The target is a lysozyme from Stappiaceae, or possibly one domain of it. The site spans a helical face with exposed hydrophobic side chains and neighboring loops rich in acidic residues.

Target sequence: MAVSGENGIDVSHYQGVVNWSKVAADGTTFAMIKASEGENYTDPMFAANWAGCKNNGISCGAYHYFLPTDCFLKQSDLLIKQLQAVSFDHETDLPPAIDCEDMERASASVYVYALKELLETLQRQIKCTPMIYVSPAFWQGLGNPDFTEYPLWIANYTSASEPEIPAPWKGYAIWQFSEGGQVDGITGDVDLDRNNPSVDAQSVQEPKLNWF

Starting design, a 74-residue minibinder: REYDDDYYDEALEKYIQLFKKEVKNSDDDDDYEFYQDTLDSQYRDRGYYRGDDDDYYDDRDRYRRRYRRRRRRR

A model of the two together, with the target as the first chain:
């Protein structure tokens, strides 16, 4: 059997009420769960989805849908409050991710500046390095800024065995390879993810000091 | 680099200056209103983190909230 990554999903309230025991039995080993969006929206299913993962042995992490025209300090504060509410543990849970897919009519200059400030502010408080979720086209639209210190969660729906990796990253931690998945325990479509079998799970969860 | 209150005050000011350029360069009335509403909100947020007077709720955010309610994240 060839070495392959583990199966994951990512969800928000859009997936409705999830039967997490069936999700686990279907082969899901990790999940990324929407916590918040912008400066004032919390996902109403976050706590339930987090508890569902914990109760069924599914490794989980939170993601925040980034809005470049909301205050980056308020967005960091909101995500941290959500992490505190579920007792996020940087040693055992997956690092939070910033979902980069909505320009909101902002320029690339505004977007890149706000994103960097958000990530730095967040990292100072969560004791792990946050991840960036992005598609190749979106990152290219920003001018391929160098955020390679943040692990990549790449969205790329291709039949190839490897995703397209936007410059200047050289690899990825998680690959979202489908947005039309069918998983027992979830009604309707769900995003499918696979972690990179060439990446040590410890190095994704640890501060960057482990890179030496 | 030290990330104290002075750092965040300067970072928020630079963010505000970037939005002033967006307002100045707007060609479309909907874009102009969106950017102007955003700029007003950013000044309010900076005052909040400086510990300035009451962060009074501003109905000007209503435009951005209506815009965002029409979007969906998949």
């Amino acid at each position: 059997m060839a070495v392959s990554g583990e199966n994951g999903i990512d969800v928000s309230h859009y997936q409705g009420v999830v039967n997490w025991s069936k999700v686990a039995a279907d082969g899901t080993t990790f999940a990324m769960i929407k916590a918040s969006e912008g400066e004032n929206y919390t996902d109403p299913m976050f706590a339930a989805n987090w508890a569902g993962c914990k109760n069924n042995g599914i490794s989980c992490g939170a993601y925040h849908y980034f809005l470049p025209t909301d205050c980056f300090l308020k967005q960091s504060d909101l995500l941290i409050k959500q992490l505190q509410a579920v007792s996020f543990d940087h040693e055992t849970d997956l690092p939070p991710a910033i979902d980069c897919e909505d320009m909101e009519r902002a320029s690339a200059s505004v977007y890149v500046y706000a994103l960097k400030e958000l990530l730095e502010t967040l990292q100072r408080q969560i004791k792990c390095t946050p991840m960036i979720y992005v598609s190749p086209a979106f990152w290219q639209g920003l001018g391929n800024p160098d955020f390679t210190e943040y692990p990549l969660w790449i969205a790329n729906y291709t039949s190839a065995s490897e995703p397209e990796i936007p410059a200047p990253w050289k690899g990825y931690a998680i690959w979202q390879f489908s947005e039309g998945g069918q998983v027992d325990g979830i009604t309707g479509d769900v995003d499918l993810d696979r972690n990179n079998p060439s990446v040590d799970a410890q190095s994704v969860q640890e501060p960057k000091l482990n890179w030496f | 680099r030290e990330y104290d209150d002075d750092y965040y005050d300067e970072a928020l000011e630079k963010y505000i200056q970037l939005f002033k350029k967006e307002v100045k360069n707007s060609d479309d009335d909907d874009d102009y209103e969106f950017y102007q509403d955003t700029l007003d909100s950013q000044y309010r947020d900076r005052g909040y983190y400086r510990g300035d007077d009451d962060d009074y709720y501003d109905d000007r955010d209503r435009y951005r909230r209506r815009y965002r309610r029409r979007r969906r994240r998949r």

All structures here are predicted, and every binding outcome is computed from them rather than measured.

## Variant 1: Asp45Lys

Binder Asp45, in helix 2, touches target Cys71 and forms a salt bridge with Lys74, but sits near the like-charged Glu39. With Asp45Lys, engagement will likely be impaired. Lysine pairs with target Glu39 instead, while binder Tyr8 and Tyr49 lose hydrogen bonds. Giving up the Lys74 bridge probably costs more than the new pairing returns.

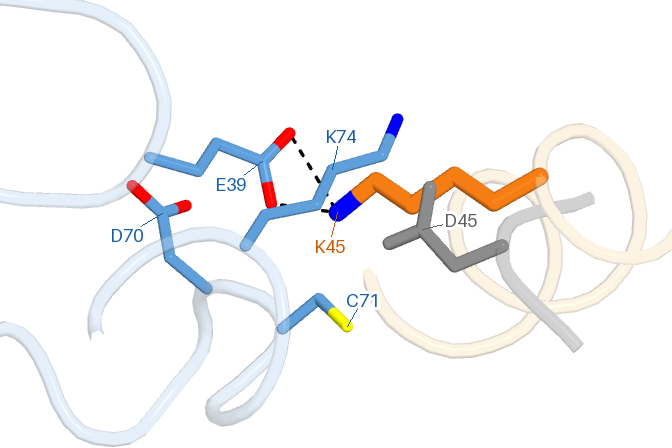
Asp45Lys with target Glu39, Asp70, Cys71 and Lys74, showing the old side chain in gray, the new in orange and target residues in blue. Throughout, dashed lines are the polar contacts of just the one model drawn; the text goes by what most predictions agree on, which may be fewer bonds.

## Variant 2: Tyr8Val

Binder Tyr8, in helix 1, rests against target Leu73 and hydrogen-bonds to Thr121 and Arg124. Against the current lead, still the starting design, Tyr8Val has a looser predicted hold. No reliable placement emerges, plausibly because valine lacks both the reach and the hydroxyl.

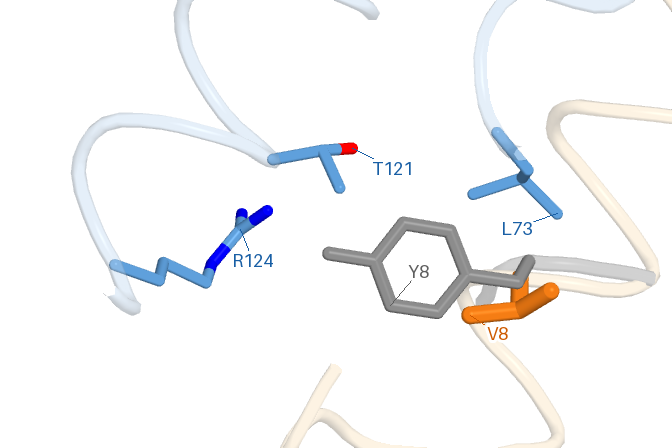
Tyr8Val with target Leu73, Thr121 and Arg124.

## Variant 3: Leu18Phe

Binder Leu18, in helix 1, lies against target Val110 and Tyr113. Once Leu18Phe is made, the binder is expected to grip far more loosely. Its position becomes uncertain, suggesting that a rigid ring fits poorly here.

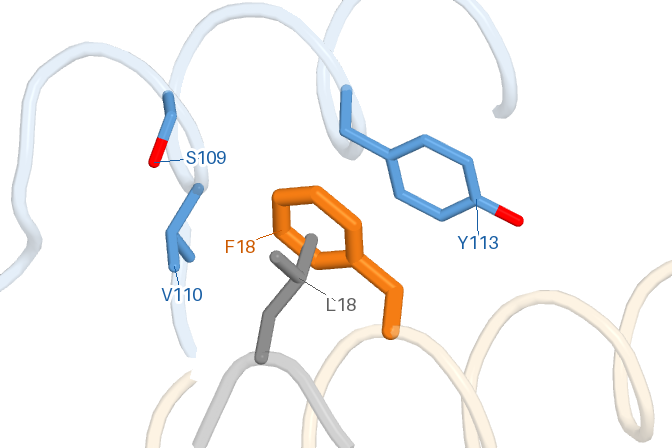
Leu18Phe with target Ser109, Val110 and Tyr113.

## Variant 4: Tyr15Arg

Binder Tyr15, in helix 1, nestles against target Phe72, Tyr113 and Ala114 and hydrogen-bonds to the backbone of Pro68 and Asp70. Tyr15Arg is a probable large impairment. No dependable complex is predicted, and placing a charge among these hydrophobic side chains is likely costly.

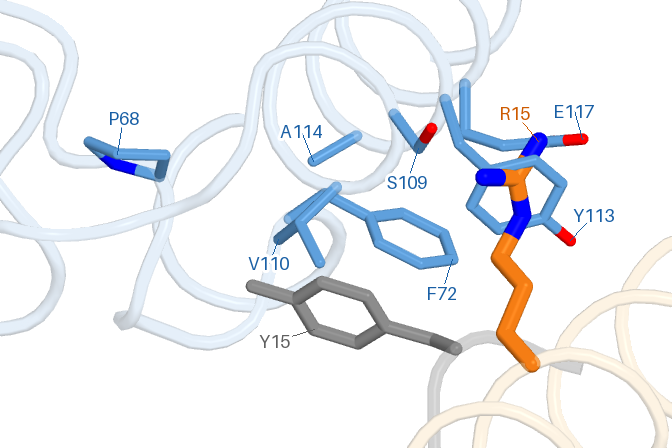
Tyr15Arg laid onto the earlier design's pose, with target Pro68, Phe72, Tyr113 and Ala114.

## Variant 5: Tyr15Met

Methionine now replaces the same binder tyrosine, with its ring contacts and backbone hydrogen bonds. The change is predicted to reduce affinity greatly. The binding mode is unresolved, so hydrophobicity alone seems insufficient.

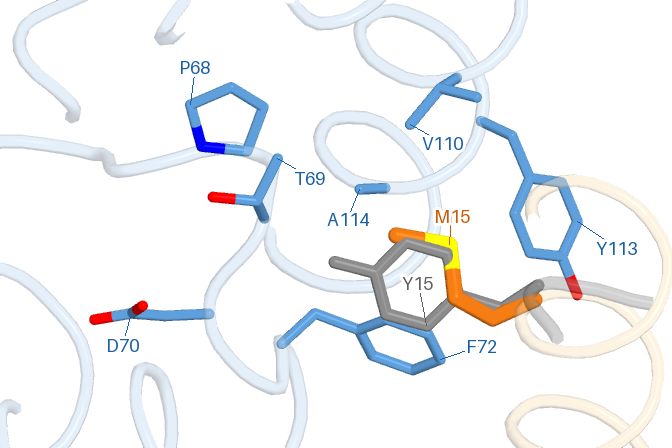
Tyr15Met with target Pro68, Asp70, Phe72 and Tyr113.

## Variant 6: Tyr15Trp

Tryptophan takes binder Tyr15's place between the target's Pro68 loop and Tyr113. This is likely about neutral for binding. It keeps the Pro68 hydrogen bond and touches target Thr69, Asp70, Cys71, Phe72 and Tyr113, although helix 2 loses some contacts. An aromatic ring with a donor apparently suffices, but the lead keeps tyrosine.

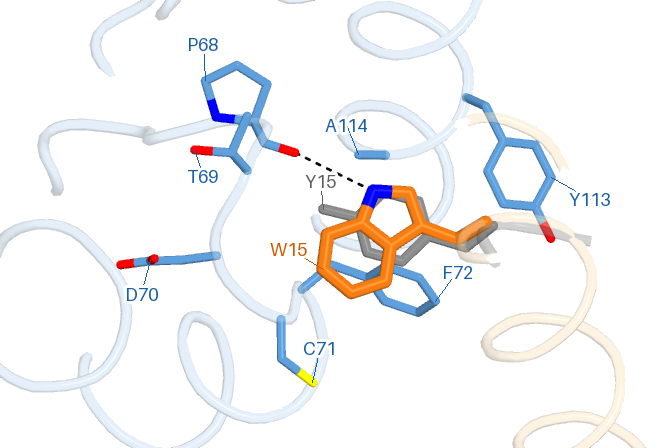
Tyr15Trp with target Pro68, Thr69, Phe72 and Tyr113.

## Variant 7: Tyr15Phe

This substitution removes only binder Tyr15's hydroxyl, its link to the target backbone. Engagement will likely be impaired. The model finds no convincing arrangement, which, alongside tryptophan, suggests that the donor matters as well as the ring.

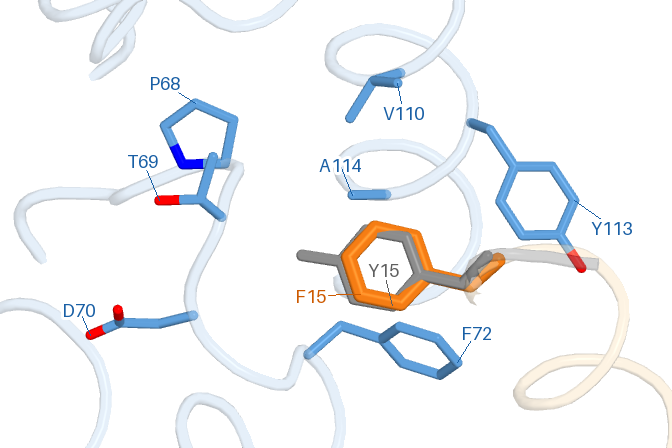
Tyr15Phe with target Pro68, Asp70, Phe72 and Tyr113.

## Variant 8: Arg71Tyr

Binder Arg71, in the C-terminal tail, forms salt bridges with target Glu37, Asp102 and Glu104. With Arg71Tyr, the predicted hold is about unchanged. Tyrosine only grazes target Tyr14, but binder Arg69 picks up Glu37, so neighboring arginines may compensate. The lead keeps Arg71.

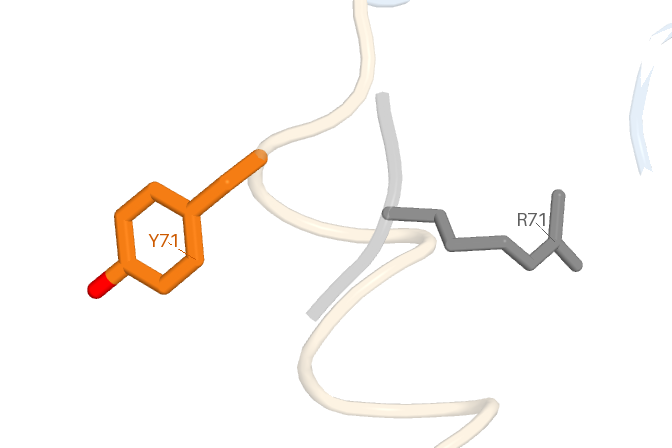
Arg71Tyr with the old binder laid onto the new pose and no target residue close enough to draw.

## Variant 9: Arg44Ala

Binder Arg44, in helix 2, has no lasting contact with the target. With Arg44Ala, the binder is expected to grip more tightly, and this becomes the current lead.

Alanine makes no steady contact either. Elsewhere, binder Glu22 engages target Ser107 more fully and binder Tyr48 reaches Leu73, while binder Gln42 and Tyr49 lose contacts. The effect seems indirect, perhaps through alanine's preference for helices.

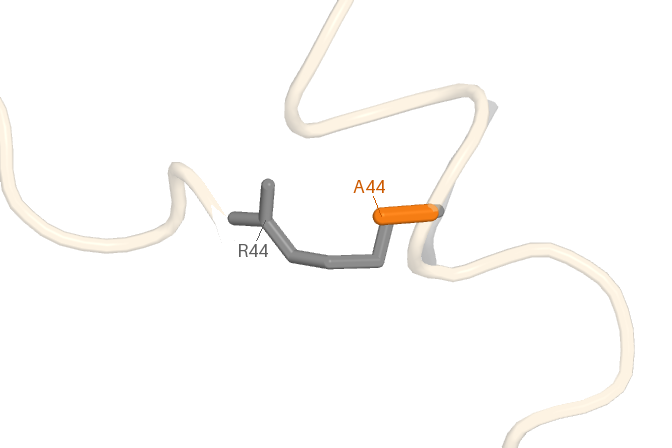
Arg44Ala, with no target residue close enough to draw.

## Variant 10: Thr38Asn

Binder Thr38, in helix 2, leans on target Thr69. Thr38Asn is a probable impairment. Asparagine still touches Thr69, but binder Glu22 loses its recent gains at target Ser107. A more polar side chain without threonine's methyl may seat the helices less well.

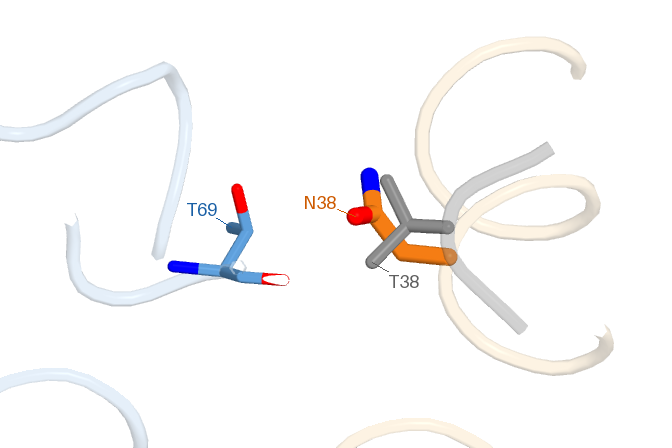
Thr38Asn with target Thr69.

## Variant 11: Asp31Trp

Binder Asp31, in helix 2, forms a salt bridge with target Arg105. Asp31Trp is predicted to cut affinity sharply. The binder cannot be placed reliably, and the lost charge pair and added bulk may both contribute.

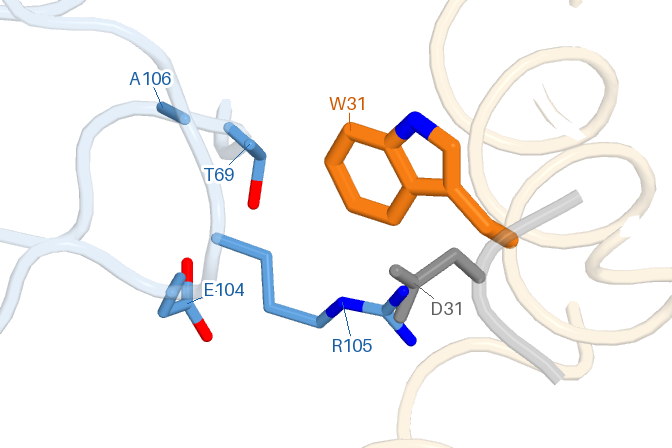
Asp31Trp with target Thr69, Glu104, Arg105 and Ala106.

## Variant 12: Glu22Pro

Binder Glu22, in helix 1, touches target Val110 and hydrogen-bonds to Ser107's side chain and backbone. Glu22Pro is likely very detrimental to binding. No trustworthy complex results. Proline cannot replace the carboxylate's bonds and probably distorts the helix.

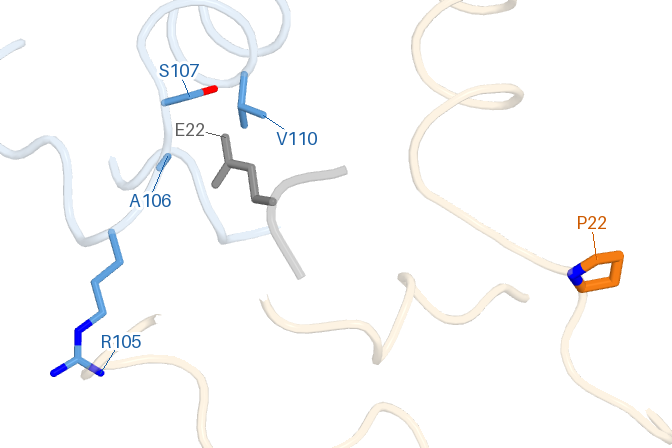
Glu22Pro laid onto the earlier design's pose, with target Arg105, Ala106, Ser107 and Val110.

## Variant 13: Arg65Asp

Binder Arg65, in helix 3, makes no consistent target contact. With Arg65Asp, engagement will likely be enhanced, and the lead now carries Arg44Ala/Arg65Asp.

Aspartate hydrogen-bonds to target Asn40, while binder Arg62 and Arg1 gain salt bridges to target Glu39 and Glu120, respectively. Besides adding a bond, the acid may ease repulsion within this arginine-rich stretch.

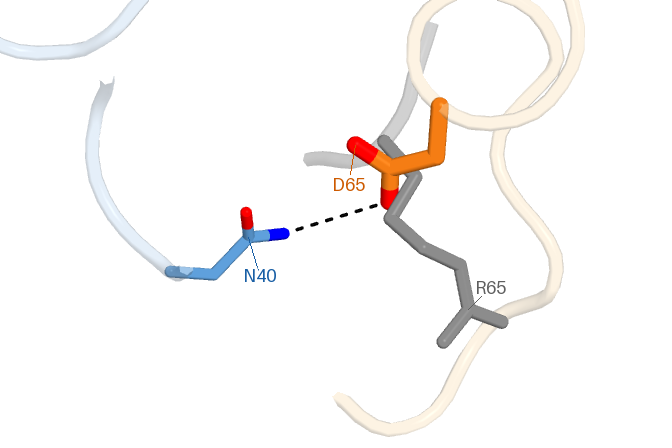
Arg65Asp with target Asn40, the old binder laid onto the new pose.

## Variant 14: Arg62Ser

Binder Arg62, in the loop before helix 3, now pairs with target Glu39 and Asp70. Judged against the current lead, Arg62Ser has a looser predicted hold. Serine makes no steady contact, presumably lacking the length and charge to engage those acids.

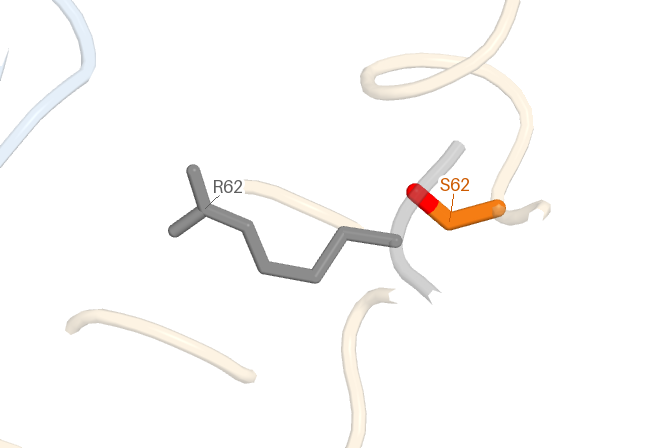
Arg62Ser with the old binder laid onto the new pose and no target residue close enough to draw.

## Variant 15: Tyr15Met

In this lead, binder Tyr15 touches target Val110 as well as its earlier partners. With Tyr15Met, the grip is expected to loosen. Methionine reaches target Phe72, Tyr113 and Ala114 but makes no hydrogen bond to Pro68 or Asp70, again pointing to the need for a donor.

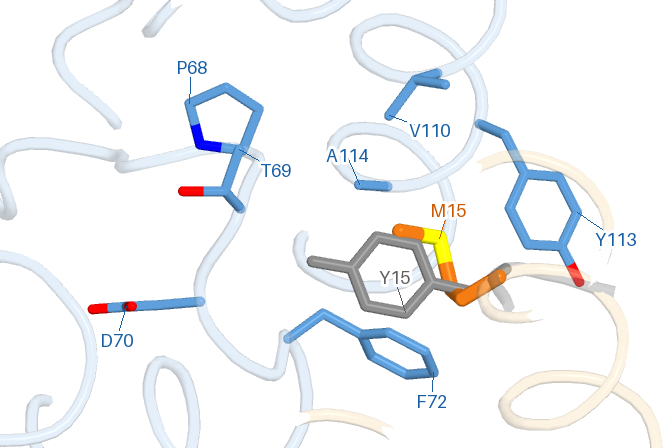
Tyr15Met with target Pro68, Asp70, Phe72, Tyr113 and Ala114.

## Variant 16: Glu22Asp

Binder Glu22 currently touches target Ser107 and hydrogen-bonds to its side chain. Glu22Asp is a probable improvement and joins the lead. Aspartate keeps these contacts and adds a bond to Ser107's backbone. The shorter side chain may hold the carboxylate in place with less flexibility to lose.

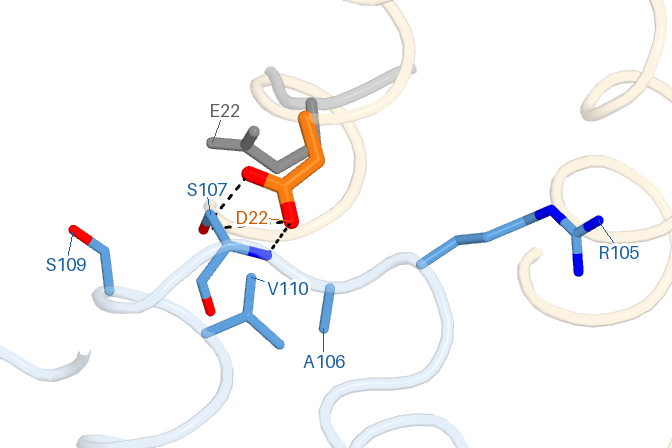
Glu22Asp with target Ala106, Ser107, Ser109 and Val110.

## Variant 17: Asp31Ser

Binder Asp31 lies against target Arg105 and retains their salt bridge. Asp31Ser is predicted to reduce affinity. Serine still hydrogen-bonds to Arg105, but a neutral hydroxyl appears a poor substitute for the charge pair.

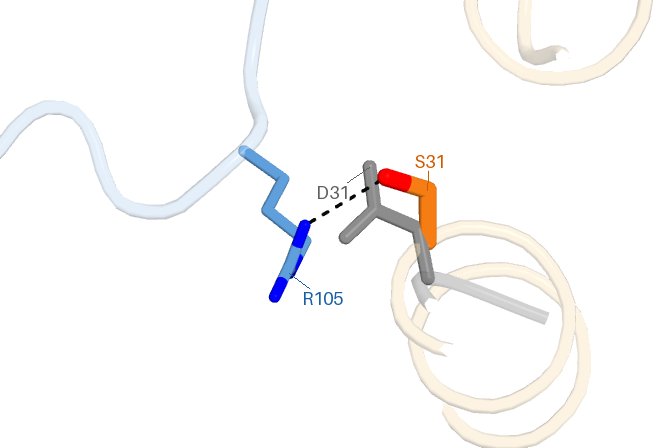
Asp31Ser with target Arg105.

## Variant 18: Tyr15Met

With Asp22 in the lead, binder Tyr15 keeps its hydrophobic partners and its bonds to target Pro68 and Asp70. Tyr15Met is likely very detrimental to binding here. Methionine again touches target Phe72, Tyr113 and Ala114 without those bonds, and binder Ala11 loses its backbone bond to Tyr113. The contacts don't explain why the penalty exceeds that in variant 15.

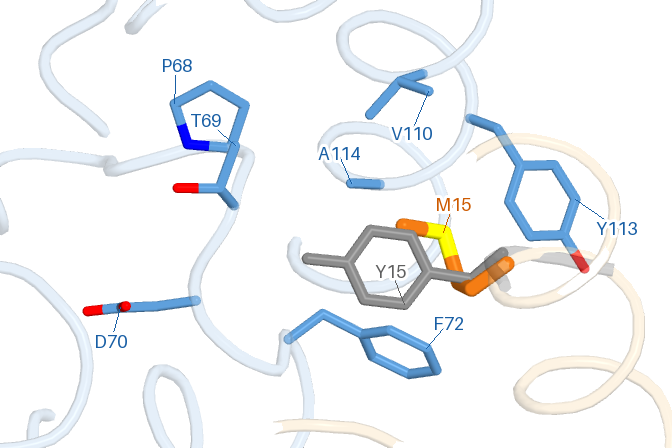
Tyr15Met with target Pro68, Asp70, Phe72, Val110 and Tyr113.

## The resulting design

The best design carries Glu22Asp/Arg44Ala/Arg65Asp. It has a confidently modelled interface and is predicted to bind far better than the start.

Final sequence: REYDDDYYDEALEKYIQLFKKDVKNSDDDDDYEFYQDTLDSQYADRGYYRGDDDDYYDDRDRYRDRYRRRRRRR

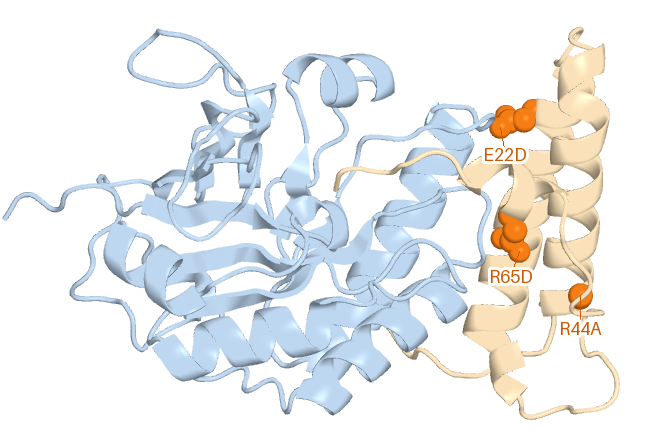
The whole final complex, with the target pale blue, the binder pale orange and side chains that differ from the start as orange spheres.

The predictions favor a binder whose first helix covers the target's hydrophobic face. Binder position 15 wants an aromatic ring with a hydrogen-bond donor, tyrosine or tryptophan, to meet target Phe72, Tyr113 and the Pro68 backbone. Tyrosine suits position 8, spanning target Leu73, Thr121 and Arg124, and leucine suits position 18, beside target Tyr113.

Around that core, they favor aspartates at binder positions 22, 31, 45 and 65, facing target Ser107, Arg105, Lys74 and Asn40, respectively. Binder Thr38 suits target Thr69, binder Arg62 suits target Glu39, and alanine is preferred to arginine at the non-contacting position 44. Binder Arg71 appears replaceable.

The changes to avoid, by these predictions, are losing the ring or donor at binder position 15, shrinking 8, adding bulky rings at 18 or 31, putting proline at 22, putting asparagine at 38, and removing or reversing the charges at 31, 45 and 62.